Substitutions in a minibinder against an ArsR family regulator

An arginine, next to a proline on one of the target's helices, was the most distinctive residue of this site. The target was an ArsR family transcriptional regulator from Eubacteriales, and the design was a 68-residue minibinder that met it with two helices and an N-terminal loop.

Target sequence: MYEEVFKALGEPTRLKIIRLLAEKELCVCDLEEIMDISQPRVSQHLKILKQAGLVKERKEGKKRICSFNREFFDWFMEEFSFFMHRPLHEVEEFAEEVKRMQNLDYDTCAIRRKSLSKKSRINGQEEK

Starting binder: GYSEEAQDSPEFFDFLDREFIRIRRDARREYRRRYGYLDDDDLDEDFRYFYDRFFEDNVDRYYEDFLA

Predicted structure:
Amino acid sequence: MYEEVFKALGEPTRLKIIRLLAEKELCVCDLEEIMDISQPRVSQHLKILKQAGLVKERKEGKKRICSFNREFFDWFMEEFSFFMHRPLHEVEEFAEEVKRMQNLDYDTCAIRRKSLSKKSRINGQEEK
Amino acid sequence: GYSEEAQDSPEFFDFLDREFIRIRRDARREYRRRYGYLDDDDLDEDFRYFYDRFFEDNVDRYYEDFLA
Repeated sequence: MYEEVFKALGEPTRLKIIRLLAEKELCVCDLEEIMDISQPRVSQHLKILKQAGLVKERKEGKKRICSFNREFFDWFMEEFSFFMHRPLHEVEEFAEEVKRMQNLDYDTCAIRRKSLSKKSRINGQEEK
Repeated sequence: GYSEEAQDSPEFFDFLDREFIRIRRDARREYRRRYGYLDDDDLDEDFRYFYDRFFEDNVDRYYEDFLA
């Protein structure tokens, strides 16, 4: 769920579109003019932003008005901040990683170097 | 359907730019079929609204053209 939003924001054109919509509601033709990009390119970027929940649209007469979904964005940023700050053992998808963290050896790096050295013999590197 | 990640590539966006005239022509043809007359003025708000929906409904087909 987090990756869909970050992928939508992680593109320069879409980041500009979102910032413009955070300032003012705009129709598609406004974005074409302001951004100086083609109609299908704007439409595809808007589709991606809407699918991520970042942009809403409504019909006003014969215009399709795009707006920034500020409520969703604020909620998402708080949720992501909570994900990063809560105790890791409370994060279900990290259950196996937490077990491994609790079982870390004092000299984990030395153990990993020995394993890499065995693999390196296959690749022609010499092991001392 | 095609995944959103597949349709978010720089190459597909470049394809859309190259095909801009054809995609708009396709939308005009479908608009005329449904509603009859369309002035060729790109400022027509009825057509602009129709185009946005037409594109979203048909982007998978254009993506198939891109893959071909």

That arginine was Arg41, and its neighbour was Pro40. All structures and effects here came from computation, and none from experiment. Each candidate carried substitutions in the binder and was compared with the baseline, meaning the best design up to that point.

1. The first candidate had proline in place of Tyr2 and leucine in place of Phe13. Tyr2, in the loop, had no lasting contact, while Phe13, on helix 1, lay against target Arg41, Gln44 and His45. The pair was predicted to compromise affinity severely, and no reliable binding arrangement emerged. Leucine may have fitted that patch poorly, although the proline could also have been responsible.

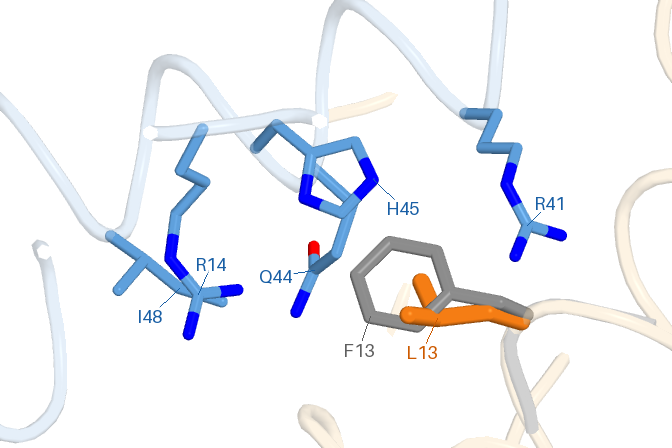
Leucine (orange) in place of Phe13 (gray), with target residues including Arg41, Gln44 and His45 in blue. Only one of the repeated predictions is pictured each time, with dashes for its possible hydrogen bonds; the text counts only contacts that most of the models share.

2. This candidate put leucine in place of Phe20, which touched target Pro40, and tyrosine in place of Arg48, which reached from helix 2 to target Cys29 and salt-bridged Glu32. Afterwards the binder was predicted to bind about as before, so the baseline stayed. Leu20 touched target Ser38 and Pro40, and Tyr48 hydrogen-bonded to Glu32 and the Cys29 backbone. Hydrogen bonds lost elsewhere may have offset any gain.

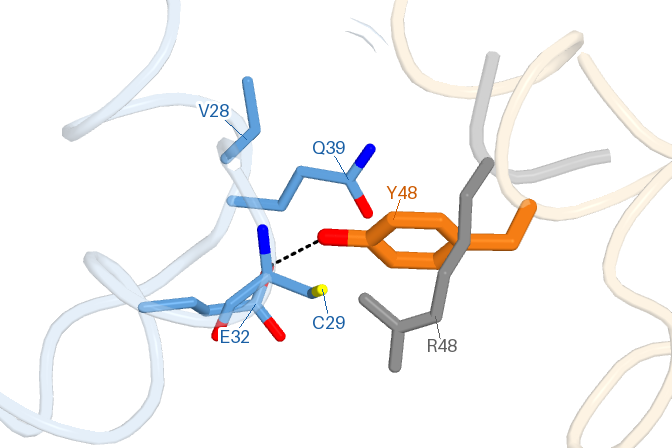
Tyrosine in place of Arg48, near target Cys29 and Glu32.

3. Next came histidine in place of Phe12, glutamate in place of Asp17 and lysine in place of Glu45. Phe12 grazed target Gln44, Asp17 bonded to target Ser38 and Arg41, and Glu45 rested against target Lys63. This binder underperformed the baseline in predicted binding and could not be placed with confidence. Glutamate's extra length, or a lysine facing another lysine, might explain that.

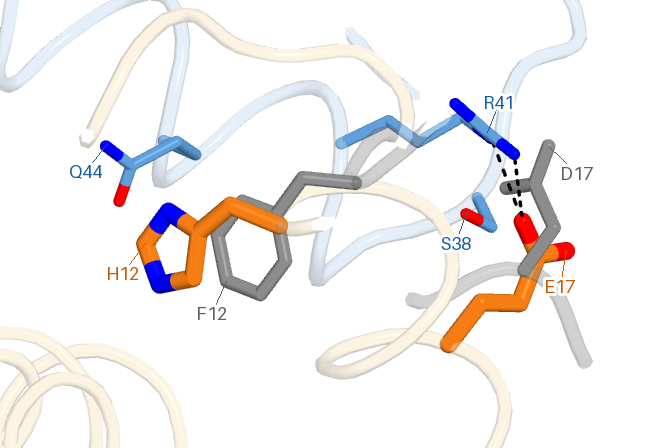
Glutamate in place of Asp17 and histidine in place of Phe12, with target Ser38, Arg41 and Gln44.

4. Helix 1 received tryptophan in place of Phe13, glutamate in place of Asp17 and valine in place of Phe20, all three of which had contacted the target between Ser38 and His45. The modelled interaction was weaker than the baseline's, and its geometry was uncertain. Tryptophan may have been too bulky, though the glutamate shared with candidate 3 was also a suspect.

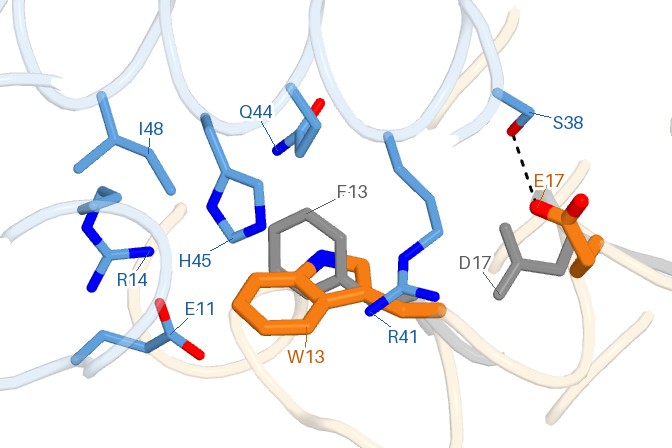
Tryptophan in place of Phe13 and glutamate in place of Asp17, around target Ser38, Arg41 and His45.

5. Threonine went in place of Asp17, a salt-bridge partner of target Arg41, and glutamate in place of Arg24, which hydrogen-bonded to target Gln39. As a result, much predicted affinity was lost, and no dependable complex formed. Threonine cannot supply a negative charge to the arginine, a plausible cause that this pairing did not isolate.

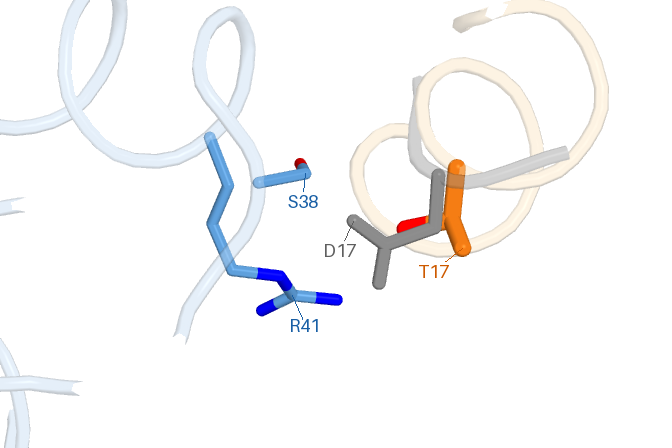
Threonine in place of Asp17, overlaid on the baseline's pose beside target Ser38 and Arg41.

6. Tyrosine in place of Asp17 and glutamate in place of Arg48 changed the residues bridging to target Arg41 and Glu32, respectively. These substitutions sharply compromised computed affinity and left the binder's position unresolved. Both were plausible culprits, since one removed a complementary charge and the other would set an acid beside an acid.

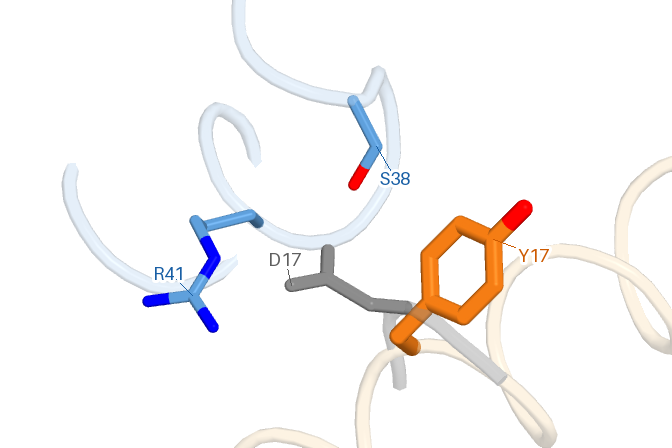
Tyrosine in place of Asp17, superimposed on the baseline's pose with target Ser38 and Arg41.

7. This candidate had lysine in place of Gln7, valine in place of Asp52 and aspartate in place of Arg53. Gln7 made a backbone hydrogen bond with target Gln44, Asp52 touched target Val28 and Arg64 and bonded to Ser43, and Arg53 skimmed target Arg64. Afterwards the binder was predicted to bind tighter, and it became the baseline. Val52 packed against target Val28 and Gln39, and Asp53 salt-bridged target Lys59 and Arg64. Nonpolar packing and better charge pairing probably outweighed having the new lysine near target Lys47.

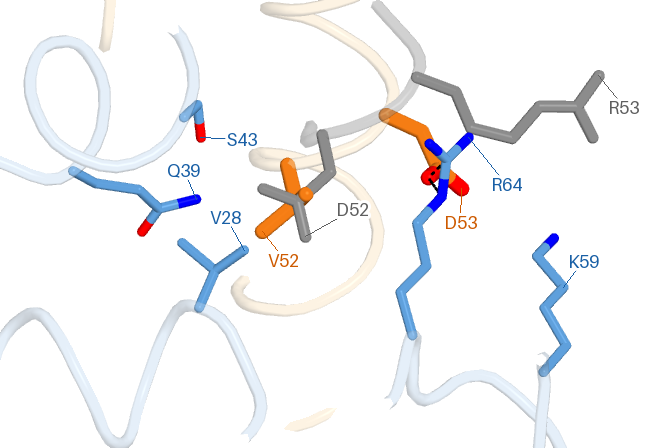
Valine in place of Asp52 and aspartate in place of Arg53, with target Val28, Gln39, Lys59 and Arg64.

8. Leucine went in place of Asp8, which paired with target Arg14 and touched Ile48, and valine in place of Leu16, which lay on target Pro40. In predicted binding, this candidate fell far short of the baseline, with no trustworthy placement. Losing the loop's salt bridge may have mattered, as may valine's shorter reach and lower helix propensity.

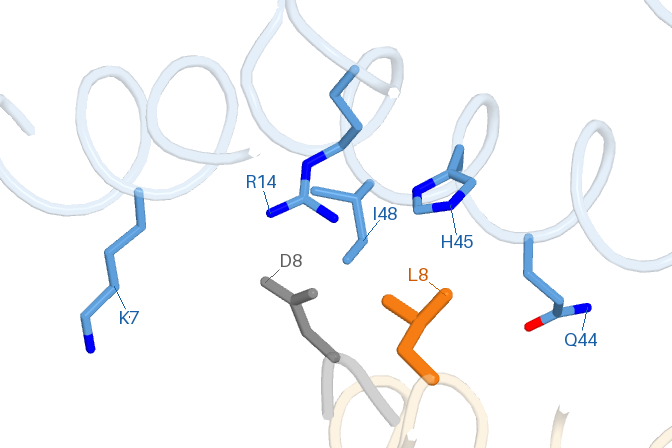
Leucine in place of Asp8, near target Arg14 and Ile48.

9. Alanine in place of Phe13 and isoleucine in place of Asp14 altered two neighbours of target Arg41, one packing against it and one pairing with its charge. The computed interaction was far weaker than the baseline's and had no settled geometry. Taking both kinds of support from the arginine was a likely reason.

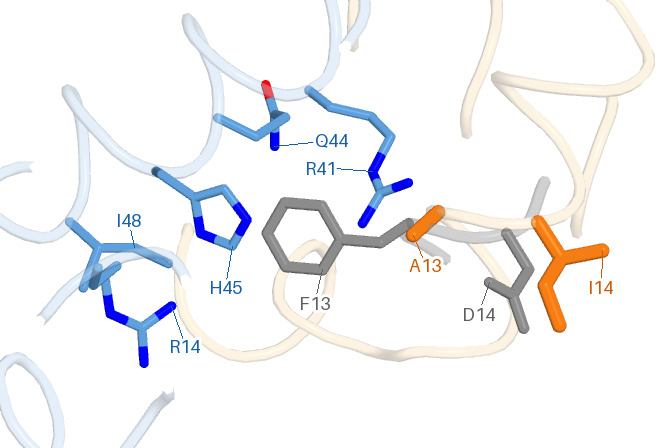
Alanine in place of Phe13 and isoleucine in place of Asp14, facing target Arg41, Gln44 and His45.

10. Methionine in place of Phe13 came with tyrosine in place of Arg48. In this baseline, Phe13 touched target Arg41, Gln44, His45 and Ile48, while Arg48 only brushed target Cys29 and Gln39. Predicted affinity was gained, and both substitutions were carried forward. Met13 kept the packing except on Ile48, Tyr48 lay against target Cys29 and hydrogen-bonded to Glu32, and binder Asp17 engaged Ser38 and Arg41 more fully. Methionine's flexibility may have helped helix 1 settle, but neither substitution was tested alone.

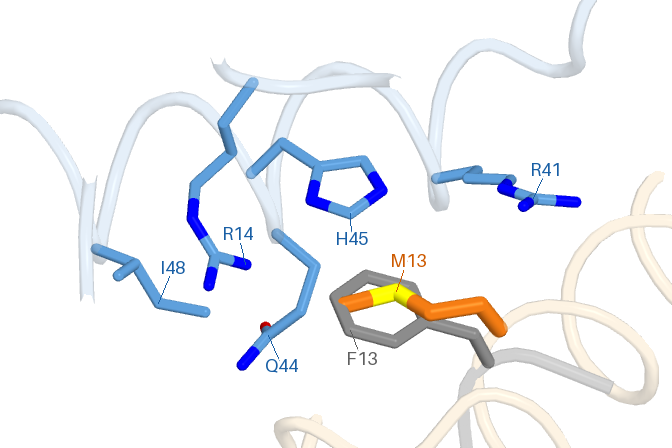
Methionine in place of Phe13, beside target Arg41, Gln44 and His45.

11. Tryptophan went in place of Met13, glutamate in place of Leu16 and valine in place of Asp53. Met13 and Leu16 covered the target helix from Pro40 to His45, and Asp53 bridged to target Arg64. The set heavily compromised predicted affinity and yielded no convincing complex. Crowding, a charge against proline and a missing salt bridge could each have contributed.

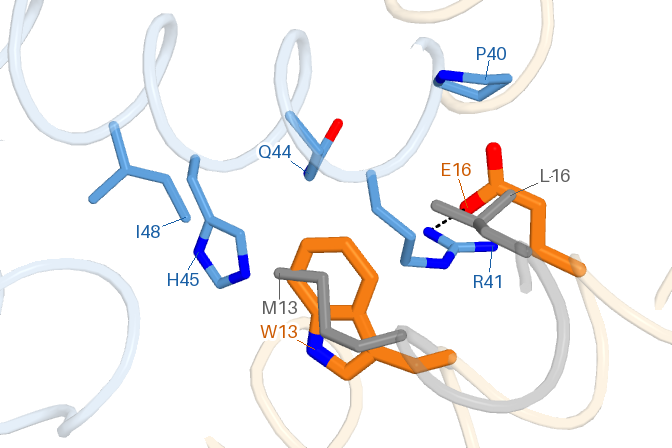
Tryptophan in place of Met13 and glutamate in place of Leu16, along target Pro40, Arg41 and Gln44.

12. This candidate had glutamate in place of Met13, alanine in place of Phe20 and isoleucine in place of Val52. On the target, these had touched the Arg41 patch, Ser38 with Pro40, and Gln39, respectively. The binder was then expected to bind more loosely. Glu13 bonded to target Arg41 and His45 but sat near Glu11, and binder Asp14 lost its own bridge to Arg41. The new acid may simply have displaced an existing partner while adding repulsion.

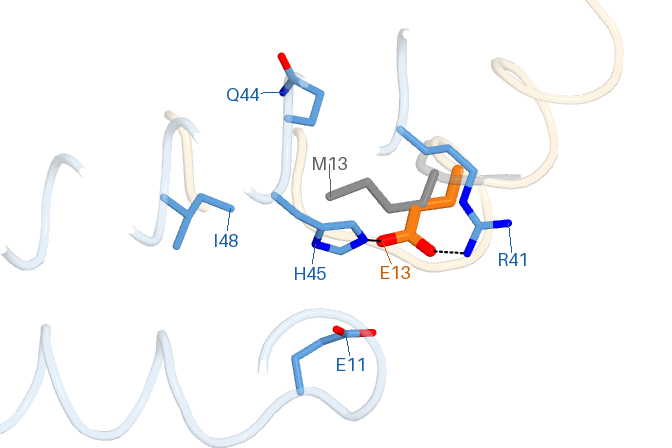
Glutamate in place of Met13, among target Glu11, Arg41 and His45.

13. Helix 2 received phenylalanine in place of Glu45, methionine in place of Tyr51 and glutamine in place of Glu56. Glu45 grazed target Lys63, Tyr51 covered target Gln39 and Pro40, and Glu56 paired with target Arg64. This binder greatly underperformed the baseline in modelled binding. None of the new side chains made firm contact, so the lost salt bridge and packing probably went uncompensated.

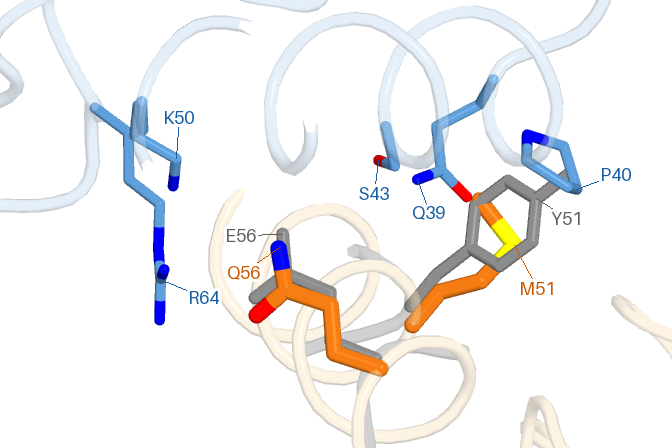
Glutamine in place of Glu56 and methionine in place of Tyr51, with target Gln39, Pro40, Lys50 and Arg64.

14. Leucine went in place of Met13, on the target's Arg41 patch, and histidine in place of Phe55, which rested on target Pro40 and Ser43. The predicted interaction was much weaker than the baseline's, with no clear docking arrangement. As in candidate 1, branched leucine may have fitted badly, although polar histidine could also have spoiled packing against the proline.

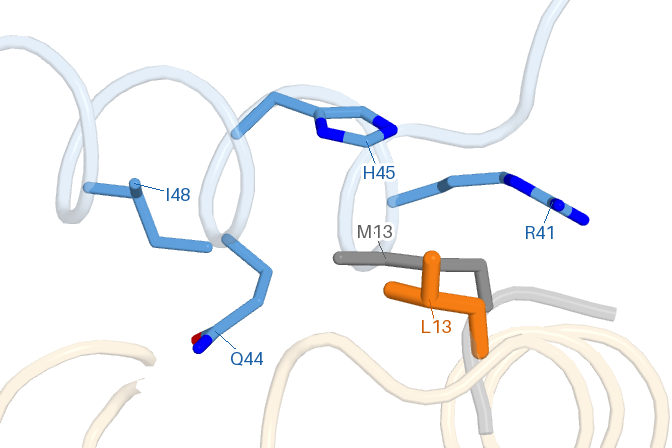
Leucine in place of Met13, near target Arg41, Gln44 and His45.

15. Next came leucine in place of binder Lys7, glutamate in place of Tyr48 and leucine in place of Asp53. The lysine sat near target Lys47, Tyr48 engaged target Cys29 and Glu32, and Asp53 paired with target Arg64. A great deal of computed affinity was lost. Glu48 found no stable partner, and both leucines made only glancing contact. Any relief of lysine repulsion was apparently outweighed by the lost polar interactions.

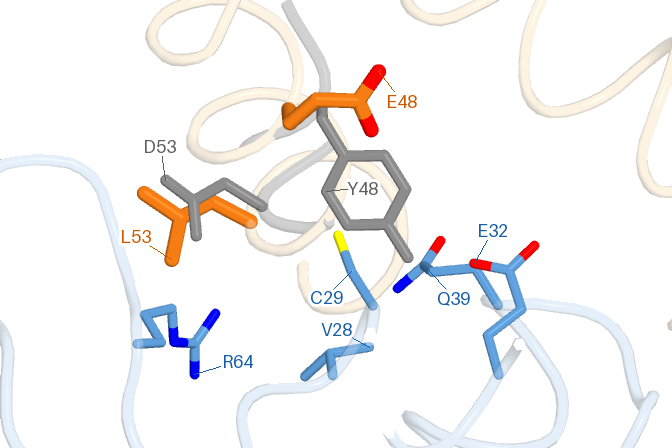
Glutamate in place of Tyr48 and leucine in place of Asp53, with target Cys29, Glu32 and Arg64.

16. Methionine went in place of binder Glu4, which bonded to target Gln44 and Lys47, and phenylalanine in place of Tyr51, which lay on target Gln39 and Pro40. The pair severely compromised predicted affinity. Phe51 kept the tyrosine's packing, while Met4 touched target Lys47, Ile48 and Gln51 without polar bonds. That suggested, without proving, that losing the carboxylate was the larger cost.

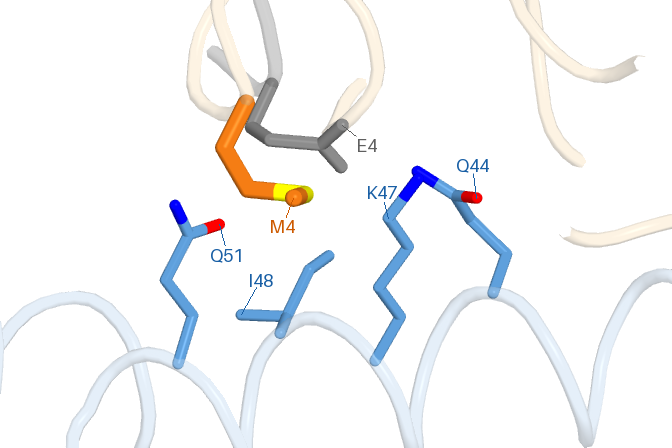
Methionine in place of binder Glu4, beside target Gln44, Lys47, Ile48 and Gln51.

17. Alanine went in place of Phe20, which touched target Ser38 and Pro40, and arginine in place of Tyr51, which touched target Gln39 and Pro40. As a result, predicted affinity rose, and this became the baseline. Ala20 still met the proline, Arg51 only skimmed Gln39, and binder Phe55 now reached target Gln44. The contacts did not readily explain the gain, though removing two rings may have eased crowding.

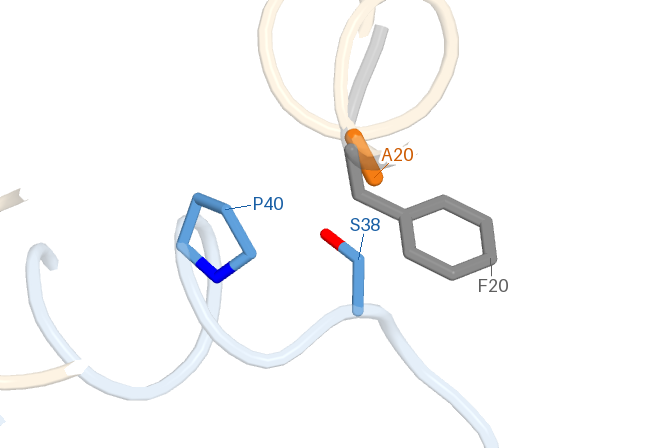
Alanine in place of Phe20, next to target Ser38 and Pro40.

18. Aspartate went in place of both binder Glu4, which bonded to target Gln44 and Lys47, and Val52, which packed against target Val28, Gln39 and Arg64. Afterwards the binder was predicted to bind far more loosely. Asp4 bonded only to target Gln51, Asp52 touched target Val28 and bonded to Gln39, and binder Tyr48 lost its bond to Glu32. Aspartate was probably too short at position 4, too polar at position 52, or both.

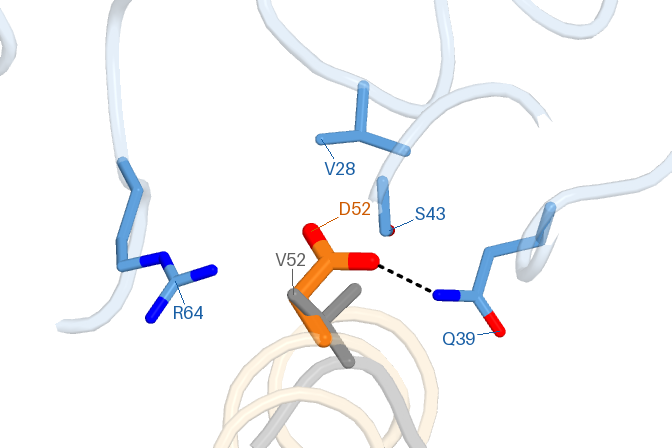
Aspartate in place of Val52, among target Val28, Gln39, Ser43 and Arg64.

The best design overall was candidate 17, with a confidently modelled interface and far better predicted binding than the start. It carried Lys7, Val52 and Asp53 from candidate 7, Met13 and Tyr48 from candidate 10, and its own Ala20 and Arg51.

Final binder: GYSEEAKDSPEFMDFLDREAIRIRRDARREYRRRYGYLDDDDLDEDFYYFRVDFFEDNVDRYYEDFLA

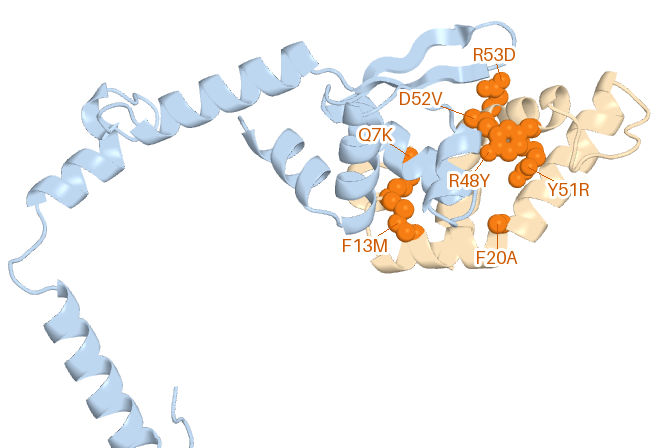
The whole final complex, with the target pale blue, the binder pale orange and side chains that differ from the start as orange spheres.

The predictions favored a binder that met this target's basic residues with well-placed acids: Asp14 and Asp17 for target Arg41, Asp53 and Glu56 for target Arg64, Asp8 for target Arg14, and Glu4, with its full reach, for target Lys47. Between these, they favored moderate nonpolar packing, with flexible Met13 against target Arg41, Gln44 and His45, Leu16 and Phe55 around target Pro40, and Val52 by target Val28. Tyrosine at binder position 48 suited target Cys29 and Glu32, and position 20 did not need a large side chain.

Because substitutions always came in groups, the lessons for single positions remained inferences. On that footing, the predictions argued against replacing those acids, even with an acid of another length, against putting acids at binder positions 13, 16, 48 or 52, and against alanine, leucine or tryptophan at position 13.